# Mutating a minibinder against cytidine deaminase

The target is cytidine deaminase from Eubacteriales.

Target sequence: MTPEELIAAARKAQNNSYSPYSQFKVGAALLTDGGNIYTGVNVENASFGLTVCAERVAIFNAISNGEKDFSAIAITGDHKGYTYPCGACLQVLAEFSPQIKILLTDENDNYQEYYLKDLLPQLFSLENQEVNI

Starting minibinder: SRPRRETVQYLKARMRFALRQGVSVPRVKRIISQVEARARELRNQGYSEAEIKAYVIRYIDELTAEALANH

Structure prediction before any mutation:
């Protein structure tokens, strides 16, 4: 499985995003150690705490199908520039595969590779952020 | 109140977008603090919750656009 094939799977899945609040479609494709691919898209909710990011949908999909170990995840977005994982998704990925490779893509499917472990110091959870408006 | 909850949802959705576009965590935290302060200021001036939401949504858009332009 090539990085380009994984990215194409994420880009294809992206079309199914439910993102009326952000207007930002995100796709994800998760590669297992066994060579299987599981996709996800962001599924937003009027209550932010119930929104599920594309990466988490992909992970939950894979876990639900009995998968345990993941080697790579590709992330796509429908806006200009590279699409980065949020801190909540990094935390969930770290639970299952702390050594996972992350492919960040831009609008033309160019990609940059990162390892999850290199991004851990930047964790930040908007879900848990207290906001007093 | 419903206007407050909707404003919080919008702020968090916009900040997630900014983070996914590469805006730094410290900048996002600063935007959240700025929005909180502005909402508090408007409330102290006697604006209704609906009026505060309308103004603060636009303010969130301003701060988000600035952050995206300068990251």
């Amino acid at each position: 499985m090539t990085p380009e094939e994984l990215i194409a799977a994420a880009r294809k899945a992206q079309n199914n995003s439910y993102s009326p609040y952000s207007q930002f479609k995100v796709g994800a494709a998760l590669l297992t150690d066994g060579g299987n691919i599981y996709t996800g898209v962001n599924v937003e909710n009027a209550s932010f705490g119930l929104t599920v990011c594309a990466e988490r949908v992909a992970i939950f999909n894979a876990i639900s199908n009995g998968e345990k170990d993941f080697s790579a995840i590709a992330i796509t977005g429908d806006h200009k520039g590279y699409t980065y994982p949020c801190g909540a998704c990094l935390q969930v990925l770290a639970e299952f595969s702390p050594q996972i490779k992350i492919l960040l893509t831009d609008e033309n499917d160019n990609y940059q590779e990162y390892y999850l472990k290199d991004l851990l110091p930047q964790l930040f959870s908007l879900e848990n952020q207290e906001v007093n408006i | 109140s419903r206007p407050r909850r909707e404003t919080v949802q919008y702020l968090k959705a916009r900040m997630r977008f900014a983070l996914r576009q590469g805006v730094s965590v410290p900048r996002v935290k600063r935007i959240i603090s700025q929005v909180e302060a502005r909402a508090r200021e408007l409330r102290n001036q006697g604006y209704s919750e609906a009026e505060i939401k309308a103004y603060v949504i636009r303010y969130i858009d301003e701060l988000t656009a600035e952050a995206l332009a300068n990251h």

All structures and binding changes described here are computational predictions, not experimental observations.

1. F17Q, in the binder's first helix, is predicted to be harmful. Neither the starting design nor this variant can be placed reliably on the target, so there are no contacts to explain the cost of trading a ring for an amide. The starting sequence remains the baseline.

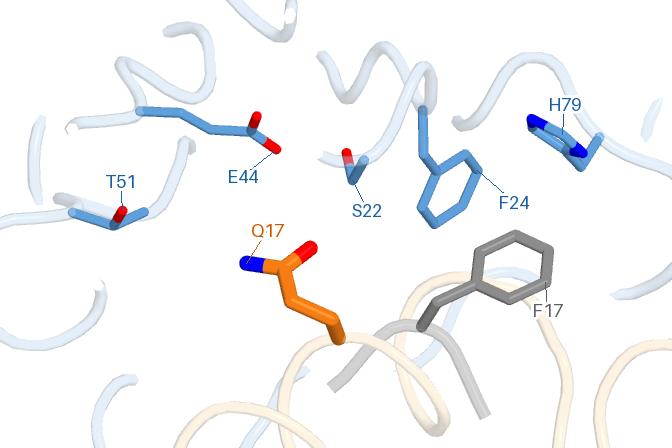
F17Q near target S22, F24, E44, T51 and H79, with the old side chain gray, the new one orange and target residues blue. Each close-up shows one of several predicted models, with close polar atoms joined by dashes; the text follows the consensus of the predictions, so the two can differ.

2. A13F, one turn earlier, gives a predicted gain and becomes the baseline. The binder now has a defined position, with F13 against target Y21, S22, E44, F48 and T51. The phenyl ring probably anchors the helix in a partly aromatic patch that a methyl group is too small to fill.

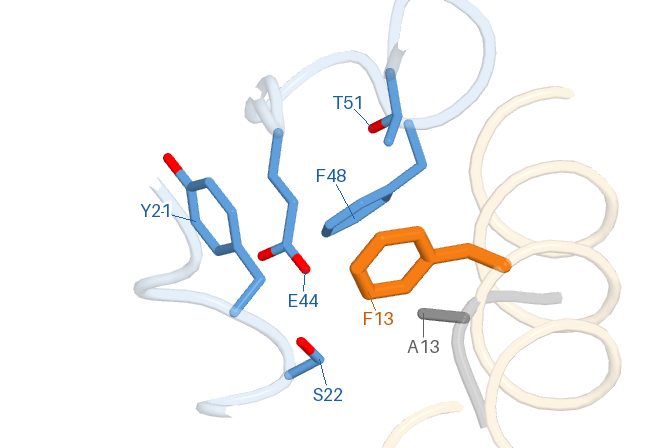
A13F with target Y21, S22, E44, F48 and T51.

3. With R43F, in the second helix, predicted affinity falls. The arginine grazes the target's last residue, I133, whereas phenylalanine finds no lasting partner, although binder R20 gains contact with target V26. A flexible, positive side chain may better suit the end of the target chain, and R43 stays.

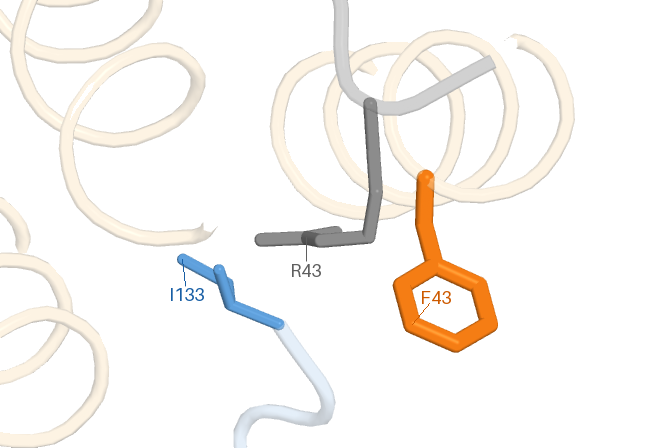
R43F beside target I133.

4. L11F, in the first helix, is predicted to be harmless but no improvement, and is not kept. Leucine only brushes target V131 and I133. The ring rests against both, but binder V8 loses its contact with V131, so one hydrophobic contact seems simply to replace another.

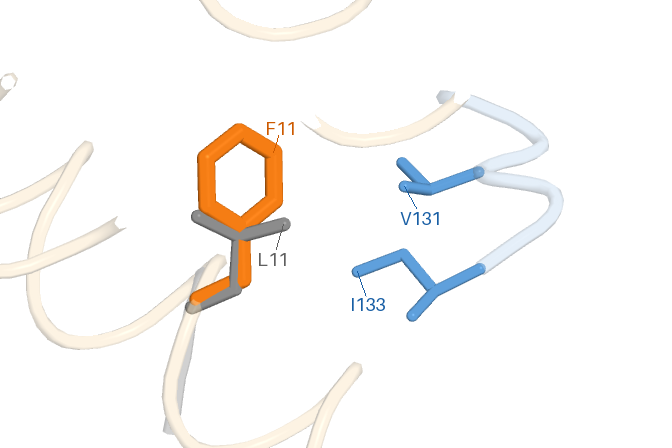
L11F with target V131 and I133.

5. For F17Y, the predicted effect is positive, and the mutation joins the baseline. Phenylalanine lies against target S22, F24 and H79. Tyrosine keeps S22 and F24 and adds hydrogen bonds to target N42 and E44, while binder R20 picks up target V26. The site appears to favor a polar group carried on a ring, which would also fit the earlier loss with glutamine.

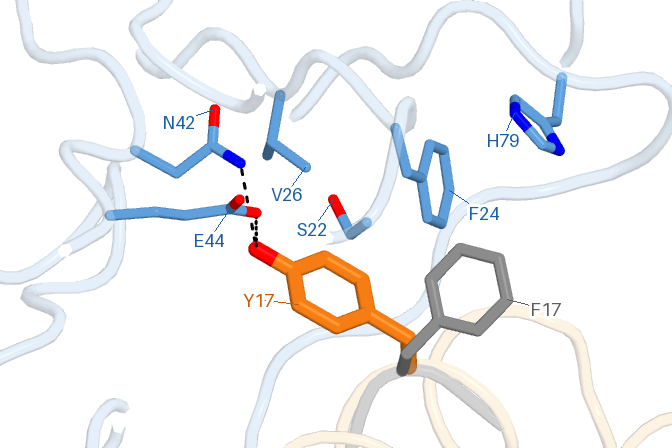
F17Y among target S22, F24, V26, N42, E44 and H79.

6. R20Q, near the end of the first helix, brings a large predicted loss. In the baseline, arginine lies against target V26, forms a salt bridge with E55 and hydrogen bonds to the Y84 backbone through both its side chain and its main chain. With glutamine, the binder's placement becomes uncertain, plausibly because the charge and reach are gone. R20 is retained.

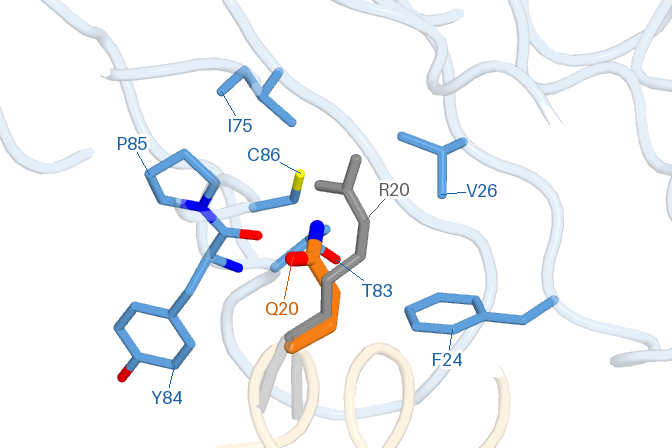
R20Q laid onto the earlier design's pose, near target F24, V26, T83 and Y84.

7. R16I, in the first helix, is predicted to be tolerated, with no gain, so the baseline stands. Arginine touches target C86 and pairs with E127. Isoleucine gives up that salt bridge but contacts target F48, C86 and L126. Nearby, binder Q9 and K12 gain contacts around target S47 and F48, while binder Y10 and F13 lose some of theirs. These exchanges may roughly cancel.

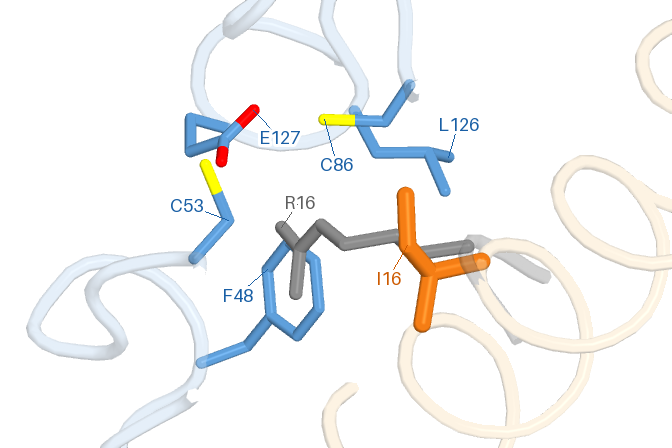
R16I with target F48, C53, C86, L126 and E127.

8. Predicted affinity falls sharply with R20G, which is discarded. No dependable binding arrangement remains. Glycine removes the side chain that reaches target V26 and E55, and it may also loosen the helix where the binder's backbone meets target Y84.

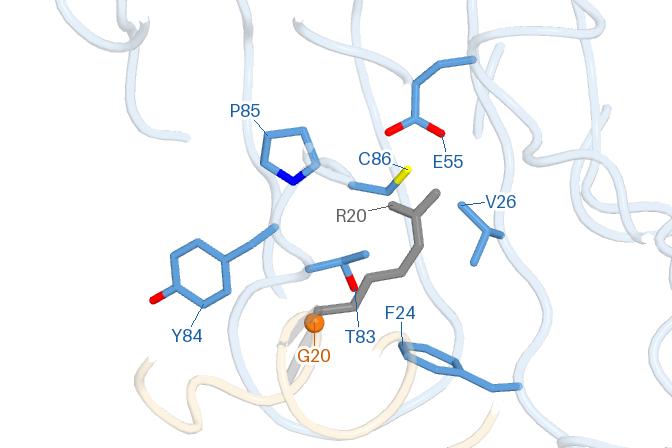
R20G superimposed on the earlier design's pose, near target F24, V26, E55 and Y84.

9. R4Y in the first helix and A39I in the second are together predicted to be very damaging, and neither is kept. Both original residues meet target I133, R4 only lightly, and the double mutant has no well-defined position on the target. Crowding around I133 is possible, but the effect cannot be assigned to either mutation.

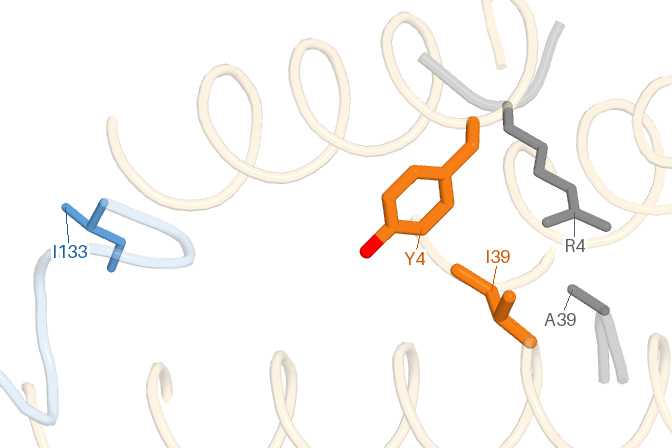
R4Y and A39I around target I133.

10. Combining K12H and R20W, both in the first helix, has a strongly negative predicted effect, leaving the baseline unchanged. Binder K12 normally rests on target L126 and hydrogen bonds to the backbones of L126 and Q129, while R20 engages target E55 and Y84. The variant cannot be placed with confidence. Losing R20 could be explanation enough, so this says little about histidine at position 12.

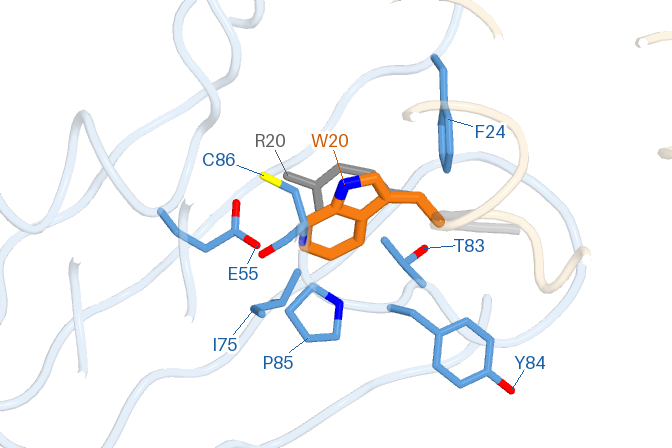
R20W laid onto the earlier design's pose, near target F24, E55, I75 and Y84.

11. R16F produces a predicted loss and is dropped. The ring keeps arginine's contact with target C86 and adds C53, but forfeits the salt bridge to E127. Isoleucine loses that bridge at no net cost, so shape is the likelier problem: phenylalanine does not make isoleucine's compensating contacts with target F48 and L126.

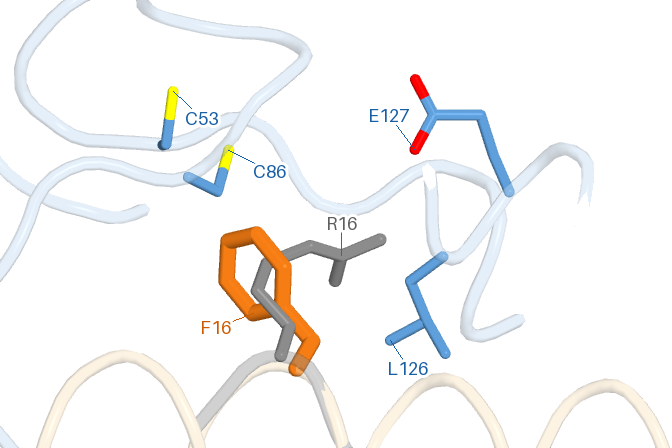
R16F with target C53, C86, L126 and E127.

12. Q9N and Y10R, neighbors in the first helix, are jointly predicted to be advantageous, and both enter the baseline. Where Q9 touches target G49, the shorter N9 sits against S47 and hydrogen bonds to the backbones of A46 and F48. Y10 leans on target F48, whereas R10 has no consistent partner. Elsewhere, binder K12 and R16 gain target F48 and R16 also reaches C53, while binder F13 loses target S22 and T51 and binder Y17 loses S22. The new hydrogen bonds are an attractive explanation, but neither mutation is tested alone.

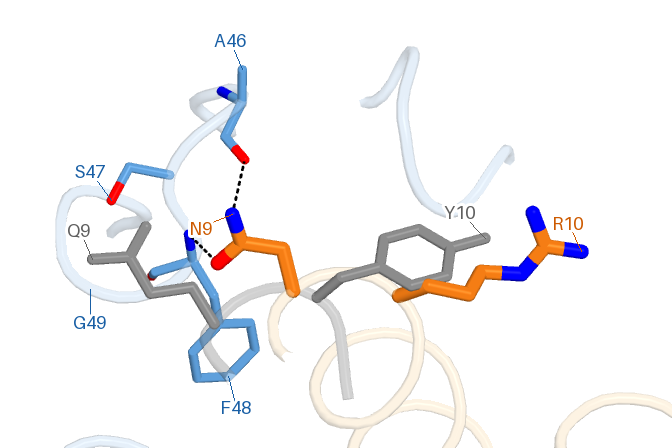
Q9N and Y10R with target A46, S47, F48 and G49.

13. L19F, late in the first helix, is predicted to be very harmful and is not carried forward. Leucine fits against target F124 and L126; phenylalanine keeps L126 but exchanges F124 for Y84 and L123. Further along the helix, binder N9 loses its hydrogen bonds and its contact with target S47, although binder R10 and F13 gain packing. The larger ring may shift the whole helix, exacting a price far from the mutation.

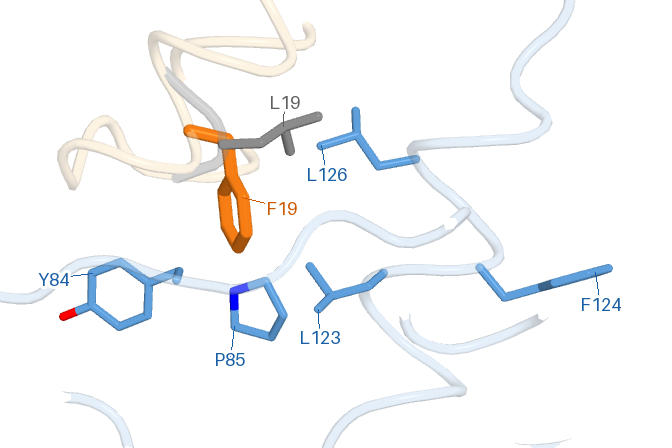
L19F among target Y84, P85, L123, F124 and L126.

14. The predicted effect of R16K is negative, so the baseline holds. Like arginine, lysine contacts target F48 and C86, pairs with E127 and sits close to the positively charged target R56. It trades target C53 for L126. Such similar contacts do not clearly explain the loss.

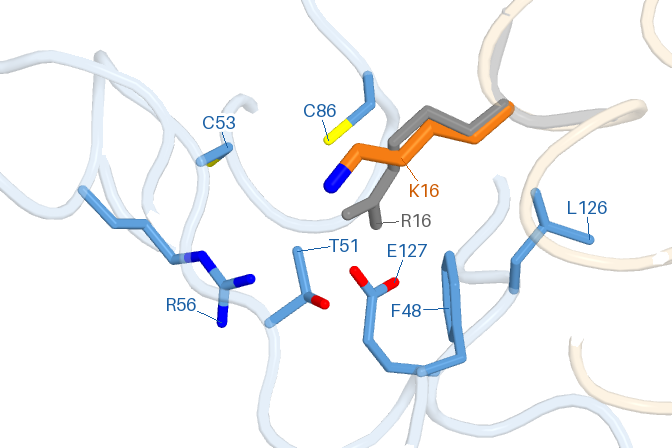
R16K with target F48, C53, R56, C86, L126 and E127.

15. With R16Q, predicted affinity rises, giving a new baseline. Glutamine lies against target F48 and L126, giving up arginine's contacts with C53 and C86 and its salt bridge to E127. It also removes the positive charge beside target R56, and that relief may outweigh the lost pairing. Neutrality alone seems insufficient, since isoleucine and phenylalanine bring no gain on an earlier baseline. A slim, polar side chain may simply fit better.

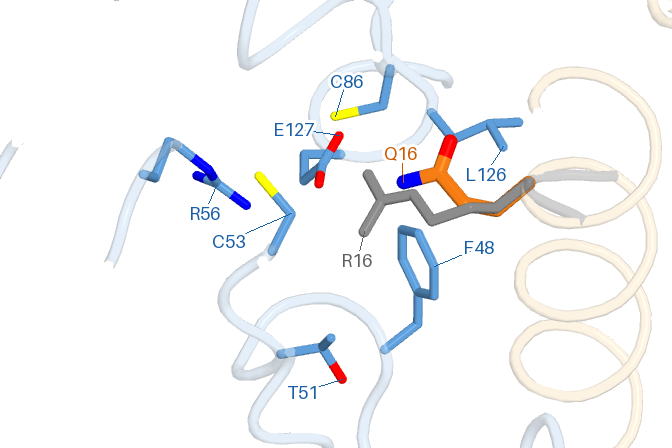
R16Q among target F48, C53, R56, C86, L126 and E127.

16. G22F, in the loop between the first two helices, causes a large predicted loss and is rejected. Glycine makes only glancing contact with target Y84, yet with phenylalanine the binder has no reliable placement. The ring may lack room, or the turn may need a backbone conformation that favors glycine.

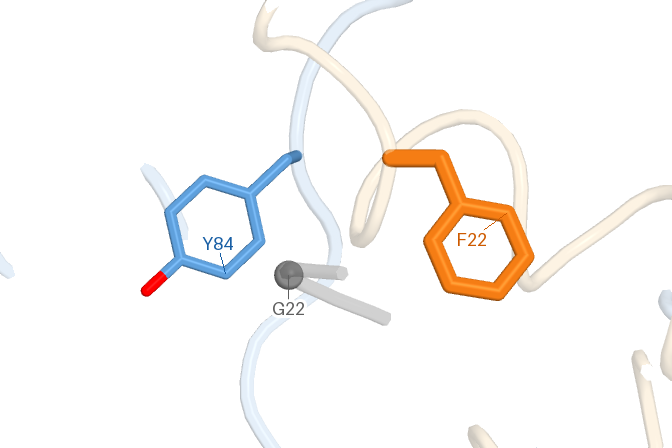
G22F overlaid on the earlier design's pose, beside target Y84.

17. R20D together with G22S is predicted to be severely damaging, and the baseline is retained. The model no longer settles on a binding arrangement. Aspartate cannot match arginine's reach across target F24 and V26 and would bring a negative charge toward E55. Serine may also disturb the turn by target Y84, but its share cannot be separated.

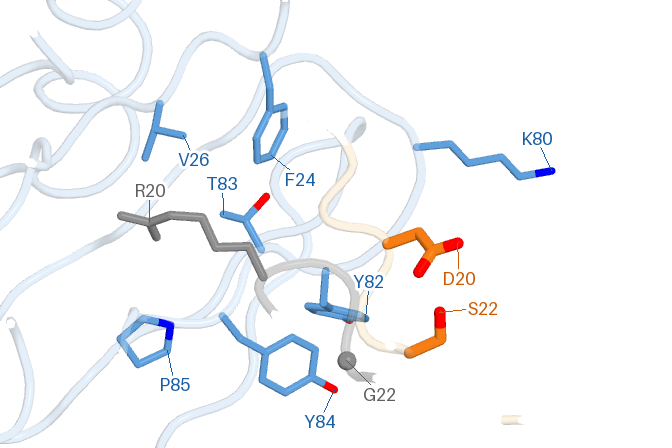
R20D and G22S laid onto the earlier design's pose, near target F24, V26, K80, Y82 and Y84.

The best design overall is design 15, carrying Q9N, Y10R, A13F, R16Q and F17Y. It shows a large predicted gain over the start, and its interface is modelled with confidence.

Final sequence: SRPRRETVNRLKFRMQYALRQGVSVPRVKRIISQVEARARELRNQGYSEAEIKAYVIRYIDELTAEALANH

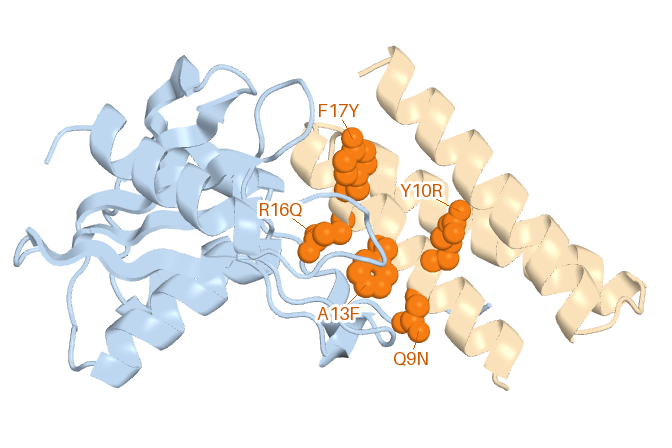
The final complex, with the target pale blue, the binder pale orange and side chains that differ from the start as orange spheres.

The predictions favor a binder whose first helix carries most of the interface. Position 13 suits an aromatic ring against target Y21, E44 and F48. Position 17 suits tyrosine against target F24, although its hydrogen bond goes to H79 in the final model rather than to N42 and E44. Position 20 appears to need arginine, reaching target E55 and the Y84 backbone, since every design that replaces it suffers a large predicted loss. Glutamine is the best residue tried at 16, and asparagine at 9, bonded to the target backbone, is favored in combination with arginine at 10.

The target's C-terminal stretch provides a largely hydrophobic surface for the rest. Binder K12, M15 and L19 cover target L126, and binder L19, V25, K29 and I32 surround target F124. Binder V8, E36, A39 and R43 help hold target V131 to I133. Most of these positions are not tested individually, but added bulk brings no predicted benefit where it is tried. The predictions argue against phenylalanine at binder positions 16, 19, 22 and 43, against lysine near target R56, and above all against giving up the binder's R20.